Minibinder variants against an OB-fold protein from Terrisporobacter

The binder covers a surface of this Terrisporobacter OB-fold protein made up of the C-terminal strand, a neighbouring helix and loop, and a partly hydrophobic stretch near the N-terminus. Lysines, arginines and tyrosines line much of it. All structures and binding outcomes described here come from prediction rather than experiment.

Target: MFIVLIFISDIFSLSKNVKIEIDVDKLLDAYKKSEYWSDKKYEGKYIKLKAIIWHIDLDEKNNTLSIKLKGNDTYKLEATAYDITPRCIEYIENMYEGKDITIYGNFDREENKFIIYMRYFK

Starting binder: NSEFMLFSSPDMTPAELFELMVDVIKDEIEDKAAEQGGEPTEEEIEEIVQEVMELAAEVLEAQEKRKQQ

Here is the predicted structure of the unmutated complex.
Amino acid sequence: MFIVLIFISDIFSLSKNVKIEIDVDKLLDAYKKSEYWSDKKYEGKYIKLKAIIWHIDLDEKNNTLSIKLKGNDTYKLEATAYDITPRCIEYIENMYEGKDITIYGNFDREENKFIIYMRYFK
Amino acid sequence: NSEFMLFSSPDMTPAELFELMVDVIKDEIEDKAAEQGGEPTEEEIEEIVQEVMELAAEVLEAQEKRKQQ
């Protein structure tokens, strides 16, 4: 009931996160063309990535989720999240290999591995 | 229906979580508008906000449990 009422414009004016939207295929193509310039554009940035789930690994001991995403022969992509909630564990039971997923998080690259530190997905 | 999940990071501050909540609410409002071809009603927006608040509370709880170690 804390609602109120005219806050769509407030929400949009409060949202200041600059995110780069990209599909996995376009990200892979950019890196194929130039790792140097792609790192300048994407390294350390908050991105919205549309991808396809390849494999899901839940490490219950460390409470960590790793989602491997479909990449190519050169680059592997993985999205990682920590401090997984019980609700997230239930949600993961409905995920499957080949499913489309949209992942929001901070992008990093180590050699031929792309890592997204997830903040949100759907 | 929860169709999305939120996650903490090791050093996320409350201000950063609030910024994430705002961004997620905005994204979900935009997605619903595109899906139905028009702006969501106030009731639909309240549902999105409530869901994001519930998920964020769970994220804070998980983060605090880890930090108490």
């Amino acid at each position: 009931m804390f609602i109120v009422l005219i806050f769509i414009s407030d929400i949009f004016s409060l949202s200041k996160n600059v995110k780069i939207e990209i599909d996995v295929d376009k990200l892979l193509d950019a890196y194929k063309k130039s790792e140097y310039w792609s790192d300048k554009k994407y390294e350390g940035k908050y991105i919205k990535l549309k991808a396809i789930i390849w494999h899901i690994d839940l490490d219950e001991k460390n409470n960590t989720l790793s989602i491997k995403l479909k990449g190519n022969d050169t680059y592997k992509l993985e999205a990682t999240a920590y401090d997984i909630t019980p609700r997230c564990i239930e949600y993961i039971e409905n995920m499957y290999e080949g499913k489309d997923i949209t992942i929001y998080g901070n992008f990093d690259r180590e050699e031929n591995k792309f890592i997204i530190y997830m903040r949100y997905f759907k | 229906n929860s169709e999305f999940m939120l996650f903490s990071s090791p050093d996320m501050t409350p201000a950063e979580l609030f910024e994430l909540m705002v961004d997620v609410i905005k994204d979900e409002i935009e997605d619903k508008a595109a899906e139905q071809g028009g702006e969501p009603t106030e009731e639909e927006i309240e549902e999105i906000v409530q869901e994001v608040m519930e998920l964020a509370a769970e994220v804070l709880e998980a983060q605090e449990k880890r930090k108490q170690q």

The 69-residue binder pairs a short strand with the target's C-terminal strand and lays two helices alongside. Mutations are always in the binder, and each variant is built on and compared with the current lead, initially the starting design.

After Q50F/E58K/A62L, the binder is predicted to bind more loosely. On its second helix, E58 loses its salt bridge to target R87, plausibly because lysine puts like charges together. F50 finds no steady partner, and L62 trades contact with target D83 for a graze of T85.

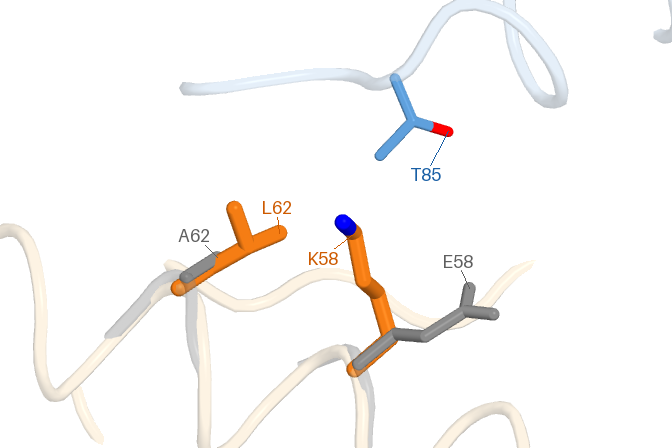
A62L and E58K near target T85, with the old binder laid onto the new pose, old side chains gray, new ones orange and target residues blue. In every panel, a dashed line is a polar contact in that particular model; the discussion ignores those that don't recur across predictions.

With V22I/K26Q/E46Q introduced, predicted affinity holds steady. On the first helix, I22 keeps the hydrophobic contacts with target I11 and L14, while position 26 leaves target F12 to hydrogen-bond with the backbone of L14. Q46 stays peripheral, and the lead is unchanged.

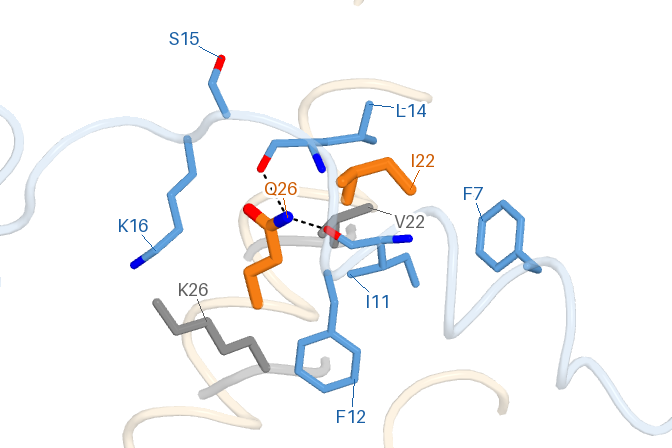
K26Q and V22I with target I11, F12, L14, S15 and K16.

D23E/D27E/A62V is predicted to favor binding, and becomes the current lead. Binder D27 reached target K19; the longer E27 also pairs with K48, hydrogen-bonds to Y104 and rests against Y120. E23 gives up hydrogen bonds to target S15 and N17, while V62 adds contact with target T85. Glutamate's reach into the lysine cluster is a plausible cause, though no mutation is isolated.

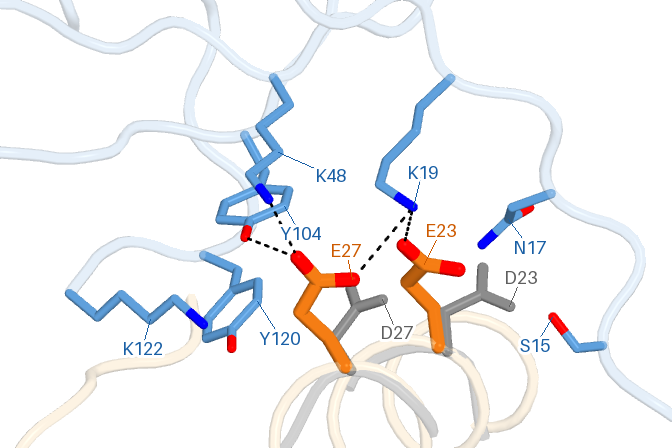
D27E and D23E with target N17, K19, K48, Y104 and Y120.

After E23D/K26R/L55E, the binder is expected to bind less tightly. D23 recovers its hydrogen bonds to target S15 and N17, and R26 lies on target F12 as lysine did. E55 forms a salt bridge with target R87, but binder E51 and E54 lose theirs, so the extra acid may merely displace its neighbours.

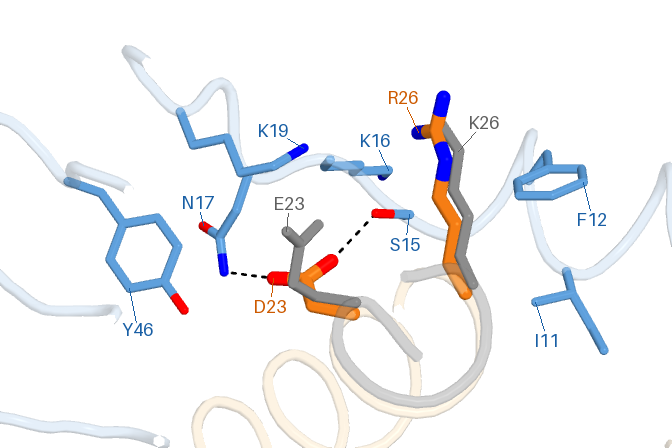
E23D and K26R with target F12, S15 and N17.

With S9A/E30R introduced, predicted affinity falls sharply, and the binder can no longer be placed reliably. Loop residue S9 had no steady target contact and E30 only grazed target F12, so the old contacts do not explain the loss. An arginine may be unwelcome near so many target lysines.

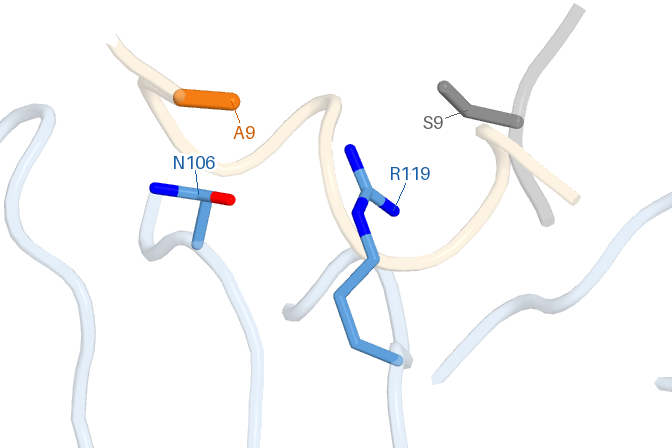
S9A near target N106 and R119, with the variant laid onto the earlier design's pose.

M5H/F7P/L55Y disfavors binding in the model. Binder F7 filled a hydrophobic pocket and hydrogen-bonded to the backbone of target R119. Proline, which has no amide hydrogen, loses that bond along with contacts to target I84, C88 and M118. H5 keeps its strand pairing but leaves target R87 and C88, while Y55 stays against R87.

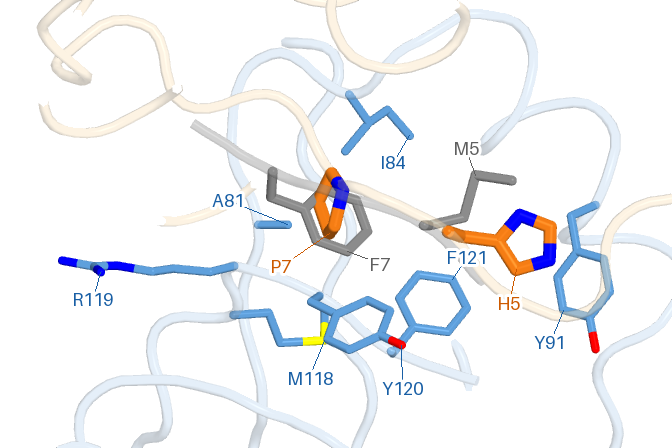
F7P and M5H with target I84, Y91, M118, R119 and F121.

After M12L/E42A/E58D, the binder is predicted to bind as before, and the lead stays. L12 takes over methionine's contact with target R119, and A42 only brushes target V4. D58 loses contact with target T85 but keeps the salt bridge to R87, suggesting that charge matters more than length here.

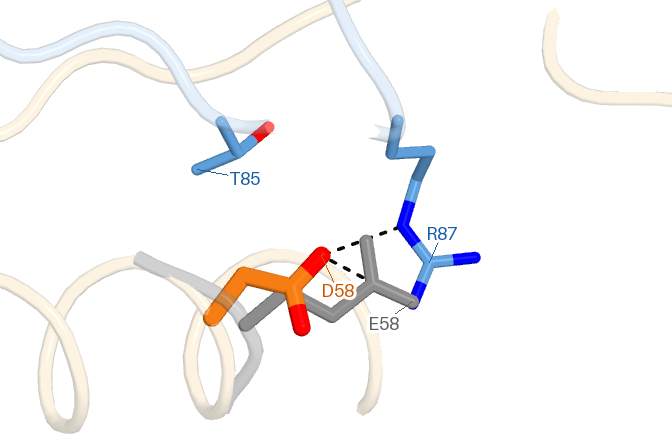
E58D with target T85 and R87.

With L6I/K26Q introduced, predicted affinity rises, and this variant becomes the current lead. In the strand, I6 makes less contact with target Y120 than leucine did. Q26 leaves target F12 and hydrogen-bonds to the backbone of I11. Binder E27 gains salt bridges to target K16 and K122, and binder E30 gains one to K16. Removing a lysine may free these acids, but K26Q was earlier part of a neutral variant, so context or L6I may matter.

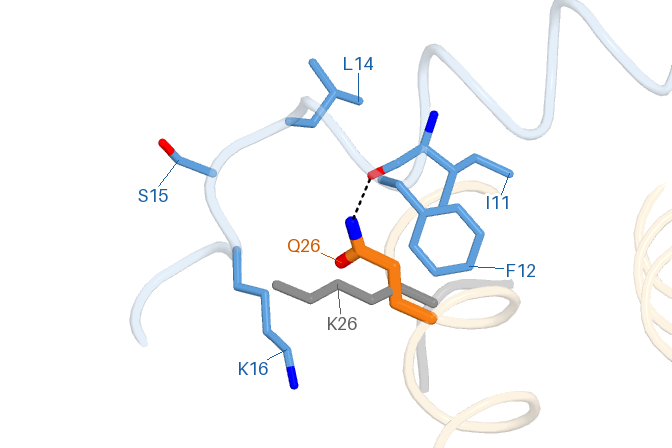
K26Q with target I11, F12 and K16.

P10W/F18L is expected to weaken binding. W10, in the loop after the strand, settles against target Y82, but L18 loses the contact that binder F18 made with target F7. Binder Q26 also loses its hydrogen bond. The new aromatic contact apparently does not compensate.

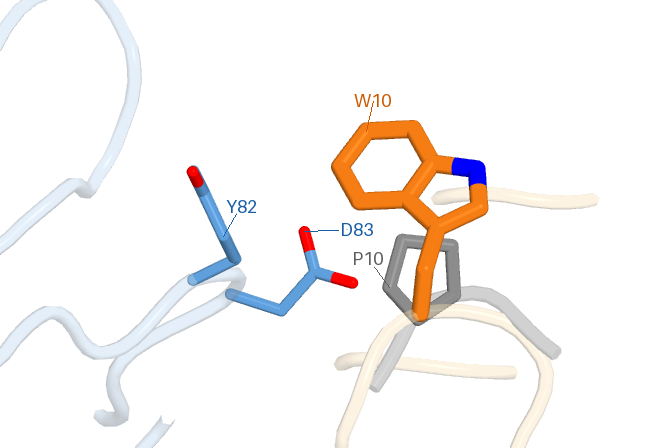
P10W with target Y82 and D83.

After V22I/E46Q/E51D, the binder is expected to bind about as well as the lead, which is kept. I22 still meets target L14. Q46 lets go of target M1 and V4, and the shorter D51 no longer reaches target R87. Both lost interactions appear dispensable.

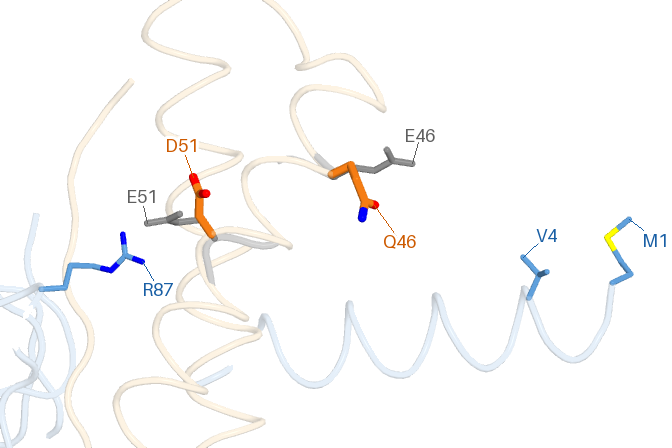
E46Q and E51D with target M1, V4 and R87.

With E23D/E42P/Q50E introduced, predicted affinity is level and the lead stands. In the lead, binder E23 engages target K19 and Y46; D23 hydrogen-bonds to S15 and N17 instead, apparently an even exchange. P42 drops a contact with target L5, while E50 picks up target I3.

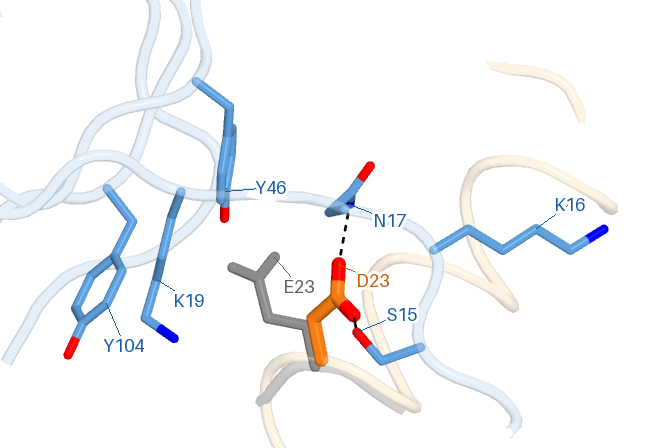
E23D with target S15, N17, K19 and Y46.

E3L/E42R/E46D has a neutral influence on modelled binding and is not carried forward. Just ahead of the strand, L3 leans on target Y91 and hydrogen-bonds to it through the backbone. R42 and D46 lose their contacts with the target's N-terminal residues, which again seem to contribute little.

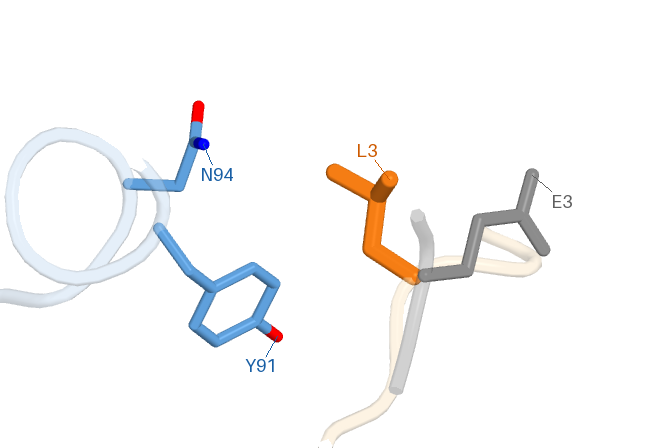
E3L with target Y91 and N94.

After E3G/E23D/E44Q, computed binding is about the same, and the lead is retained. G3 makes a backbone hydrogen bond to target Y91, so that bond needs no side chain. D23 again switches to target S15 and N17, and position 44 has no steady contact before or after.

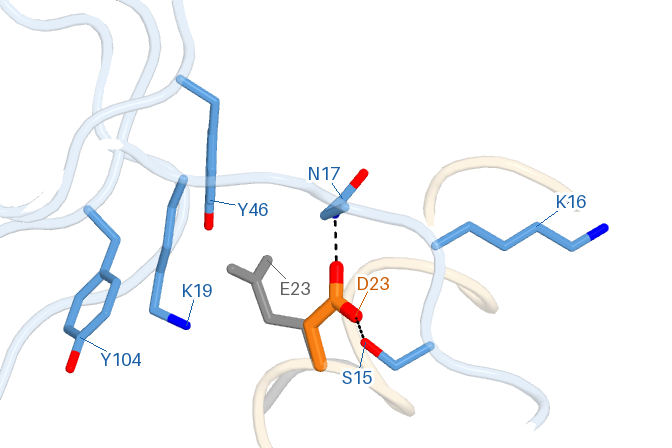
E23D with target S15, K16, N17, K19 and Y46.

With E30H/E58P introduced, predicted affinity drops steeply. H30 loses the salt bridge to target K16, and P58 loses the one to target R87. Proline may also distort the second helix, and binder E27 parts from target K16 and K122. The variant does not separate these effects.

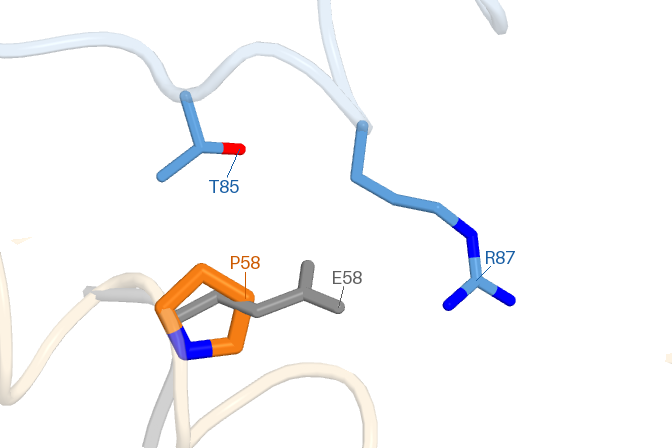
E58P with target T85 and R87.

V24A/E27D/E46Q strongly disfavors predicted binding. D27 still meets target Y104 and Y120 but loses the salt bridges to K16, K19, K48 and K122. A24 remains against target Y120, and Q46 leaves the target, as it did in a neutral variant. The shortened acid is therefore the main suspect, although the smaller A24 may contribute.

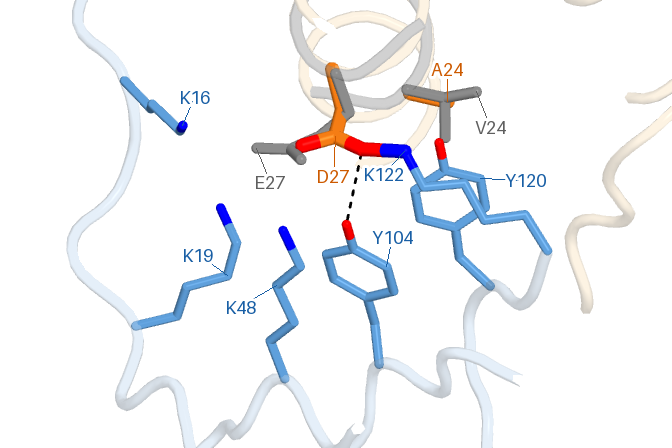
E27D and V24A with target K16, K19, K48, Y104, Y120 and K122.

After E19S/E27N/E58Y, the binder is predicted to bind far more loosely. N27 hydrogen-bonds to target Y46 and Y120 but has no charge to offer the lysines. Y58 lies against target R87 without a salt bridge, and S19 loses only a faint contact with target N17. Neutral contacts seem a poor substitute for these ion pairs.

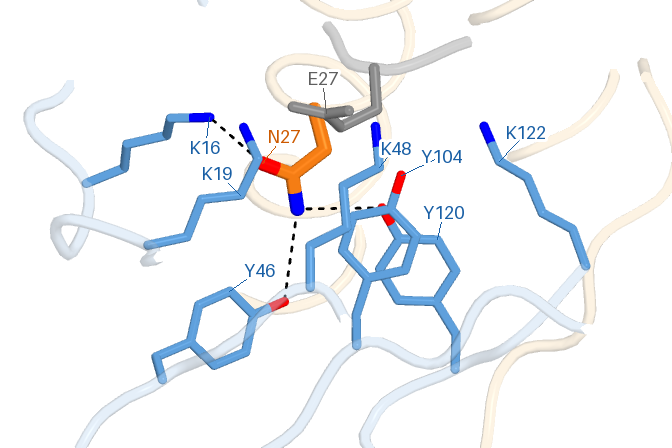
E27N with target K19, Y46, K48, Y104 and Y120.

With F7R/L20I/L55Y introduced, predicted affinity falls a long way, and no trustworthy complex emerges. Binder L20 and L55 had rested on target R119 and R87 respectively. The likeliest problem is R7, which would have to bury a charge among target I84, M118 and F121.

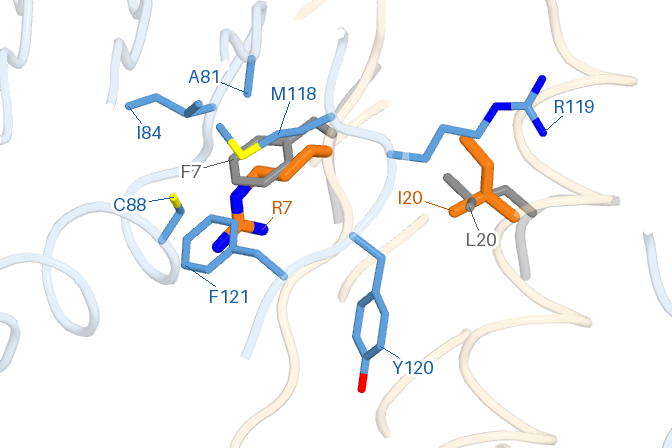
F7R and L20I with target I84, C88, M118, R119 and F121.

S8Y/E27Q/L55W weighs heavily against binding in the model. Q27 has glutamate's length, yet loses every salt bridge and keeps only target Y104, suggesting that reach without charge is insufficient. W55 spreads over target T85, R87 and C88 while binder M5 loses R87. Y8, like serine, only skims target Y82 and D83.

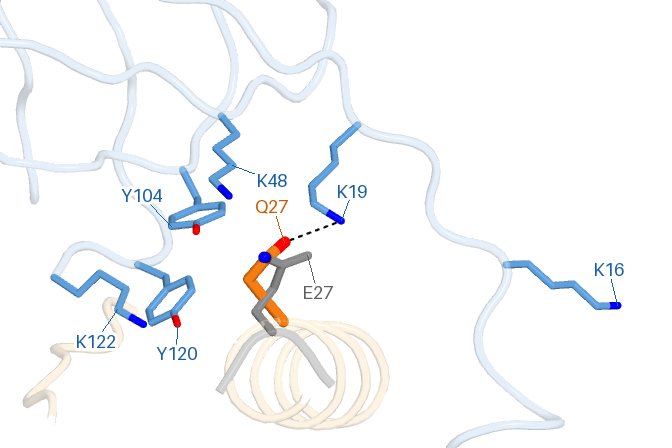
E27Q with target K16, K19, K48, Y104 and K122.

After N1S/S8M/Q63H, the binder is predicted to bind tighter, and the variant takes the lead. Near the end of the second helix, H63 hydrogen-bonds to target D83, where glutamine had no steady contact, and binder V59 now meets target T85. S1 stays clear of the target and M8 remains marginal. The new bond could explain the gain, but is not tested alone.

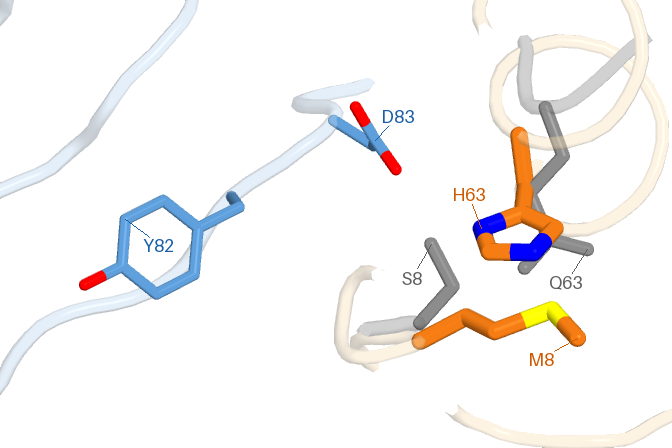
S8M and Q63H with target Y82 and D83.

This lead is the best design overall. It carries N1S/L6I/S8M/D23E/K26Q/D27E/A62V/Q63H, has a confidently modelled interface, and is predicted to bind far better than the start.

Final binder: SSEFMIFMSPDMTPAELFELMVEVIQEEIEDKAAEQGGEPTEEEIEEIVQEVMELAAEVLEVHEKRKQQ

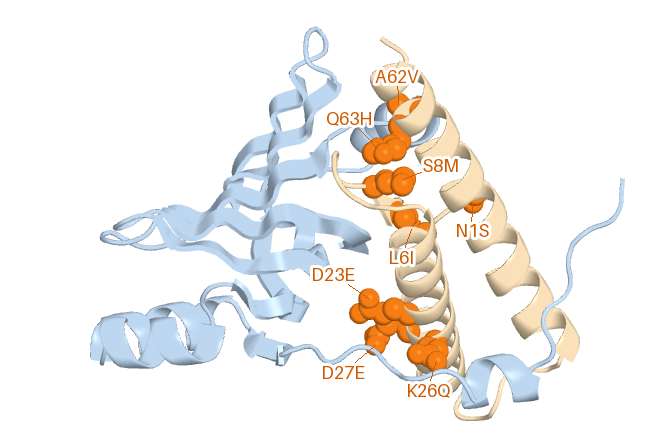
The final complex, with the target pale blue, the binder pale orange and side chains that differ from the start as orange spheres.

Although the mutations all came in groups, the predictions consistently favor a hydrophobic strand flanked by well-placed acids. Binder M5 and F7 pair with the backbone of target F121 and R119, with the phenylalanine ring in the pocket formed by target A81, I84, C88 and M118. Binder position 27 calls for glutamate, which has both the length and the charge for target K19, K48 and K122. Acids are also preferred at binder 30, facing target K16, and at binder 58, where either glutamate or aspartate pairs with target R87.

The improved designs also place binder Q26 by the backbone of target I11, and binder V62 and H63 along the target's D83–T85 loop. Binder position 23 accepts either acid, and positions 3, 42 and 46 appear tolerant. The predictions argue against proline or arginine at binder 7, a shorter or neutral residue at 27, and loss of the negative charge at 30 or 58. Leucine is the safer choice at binder 55, since every variant replacing it is predicted to bind more weakly.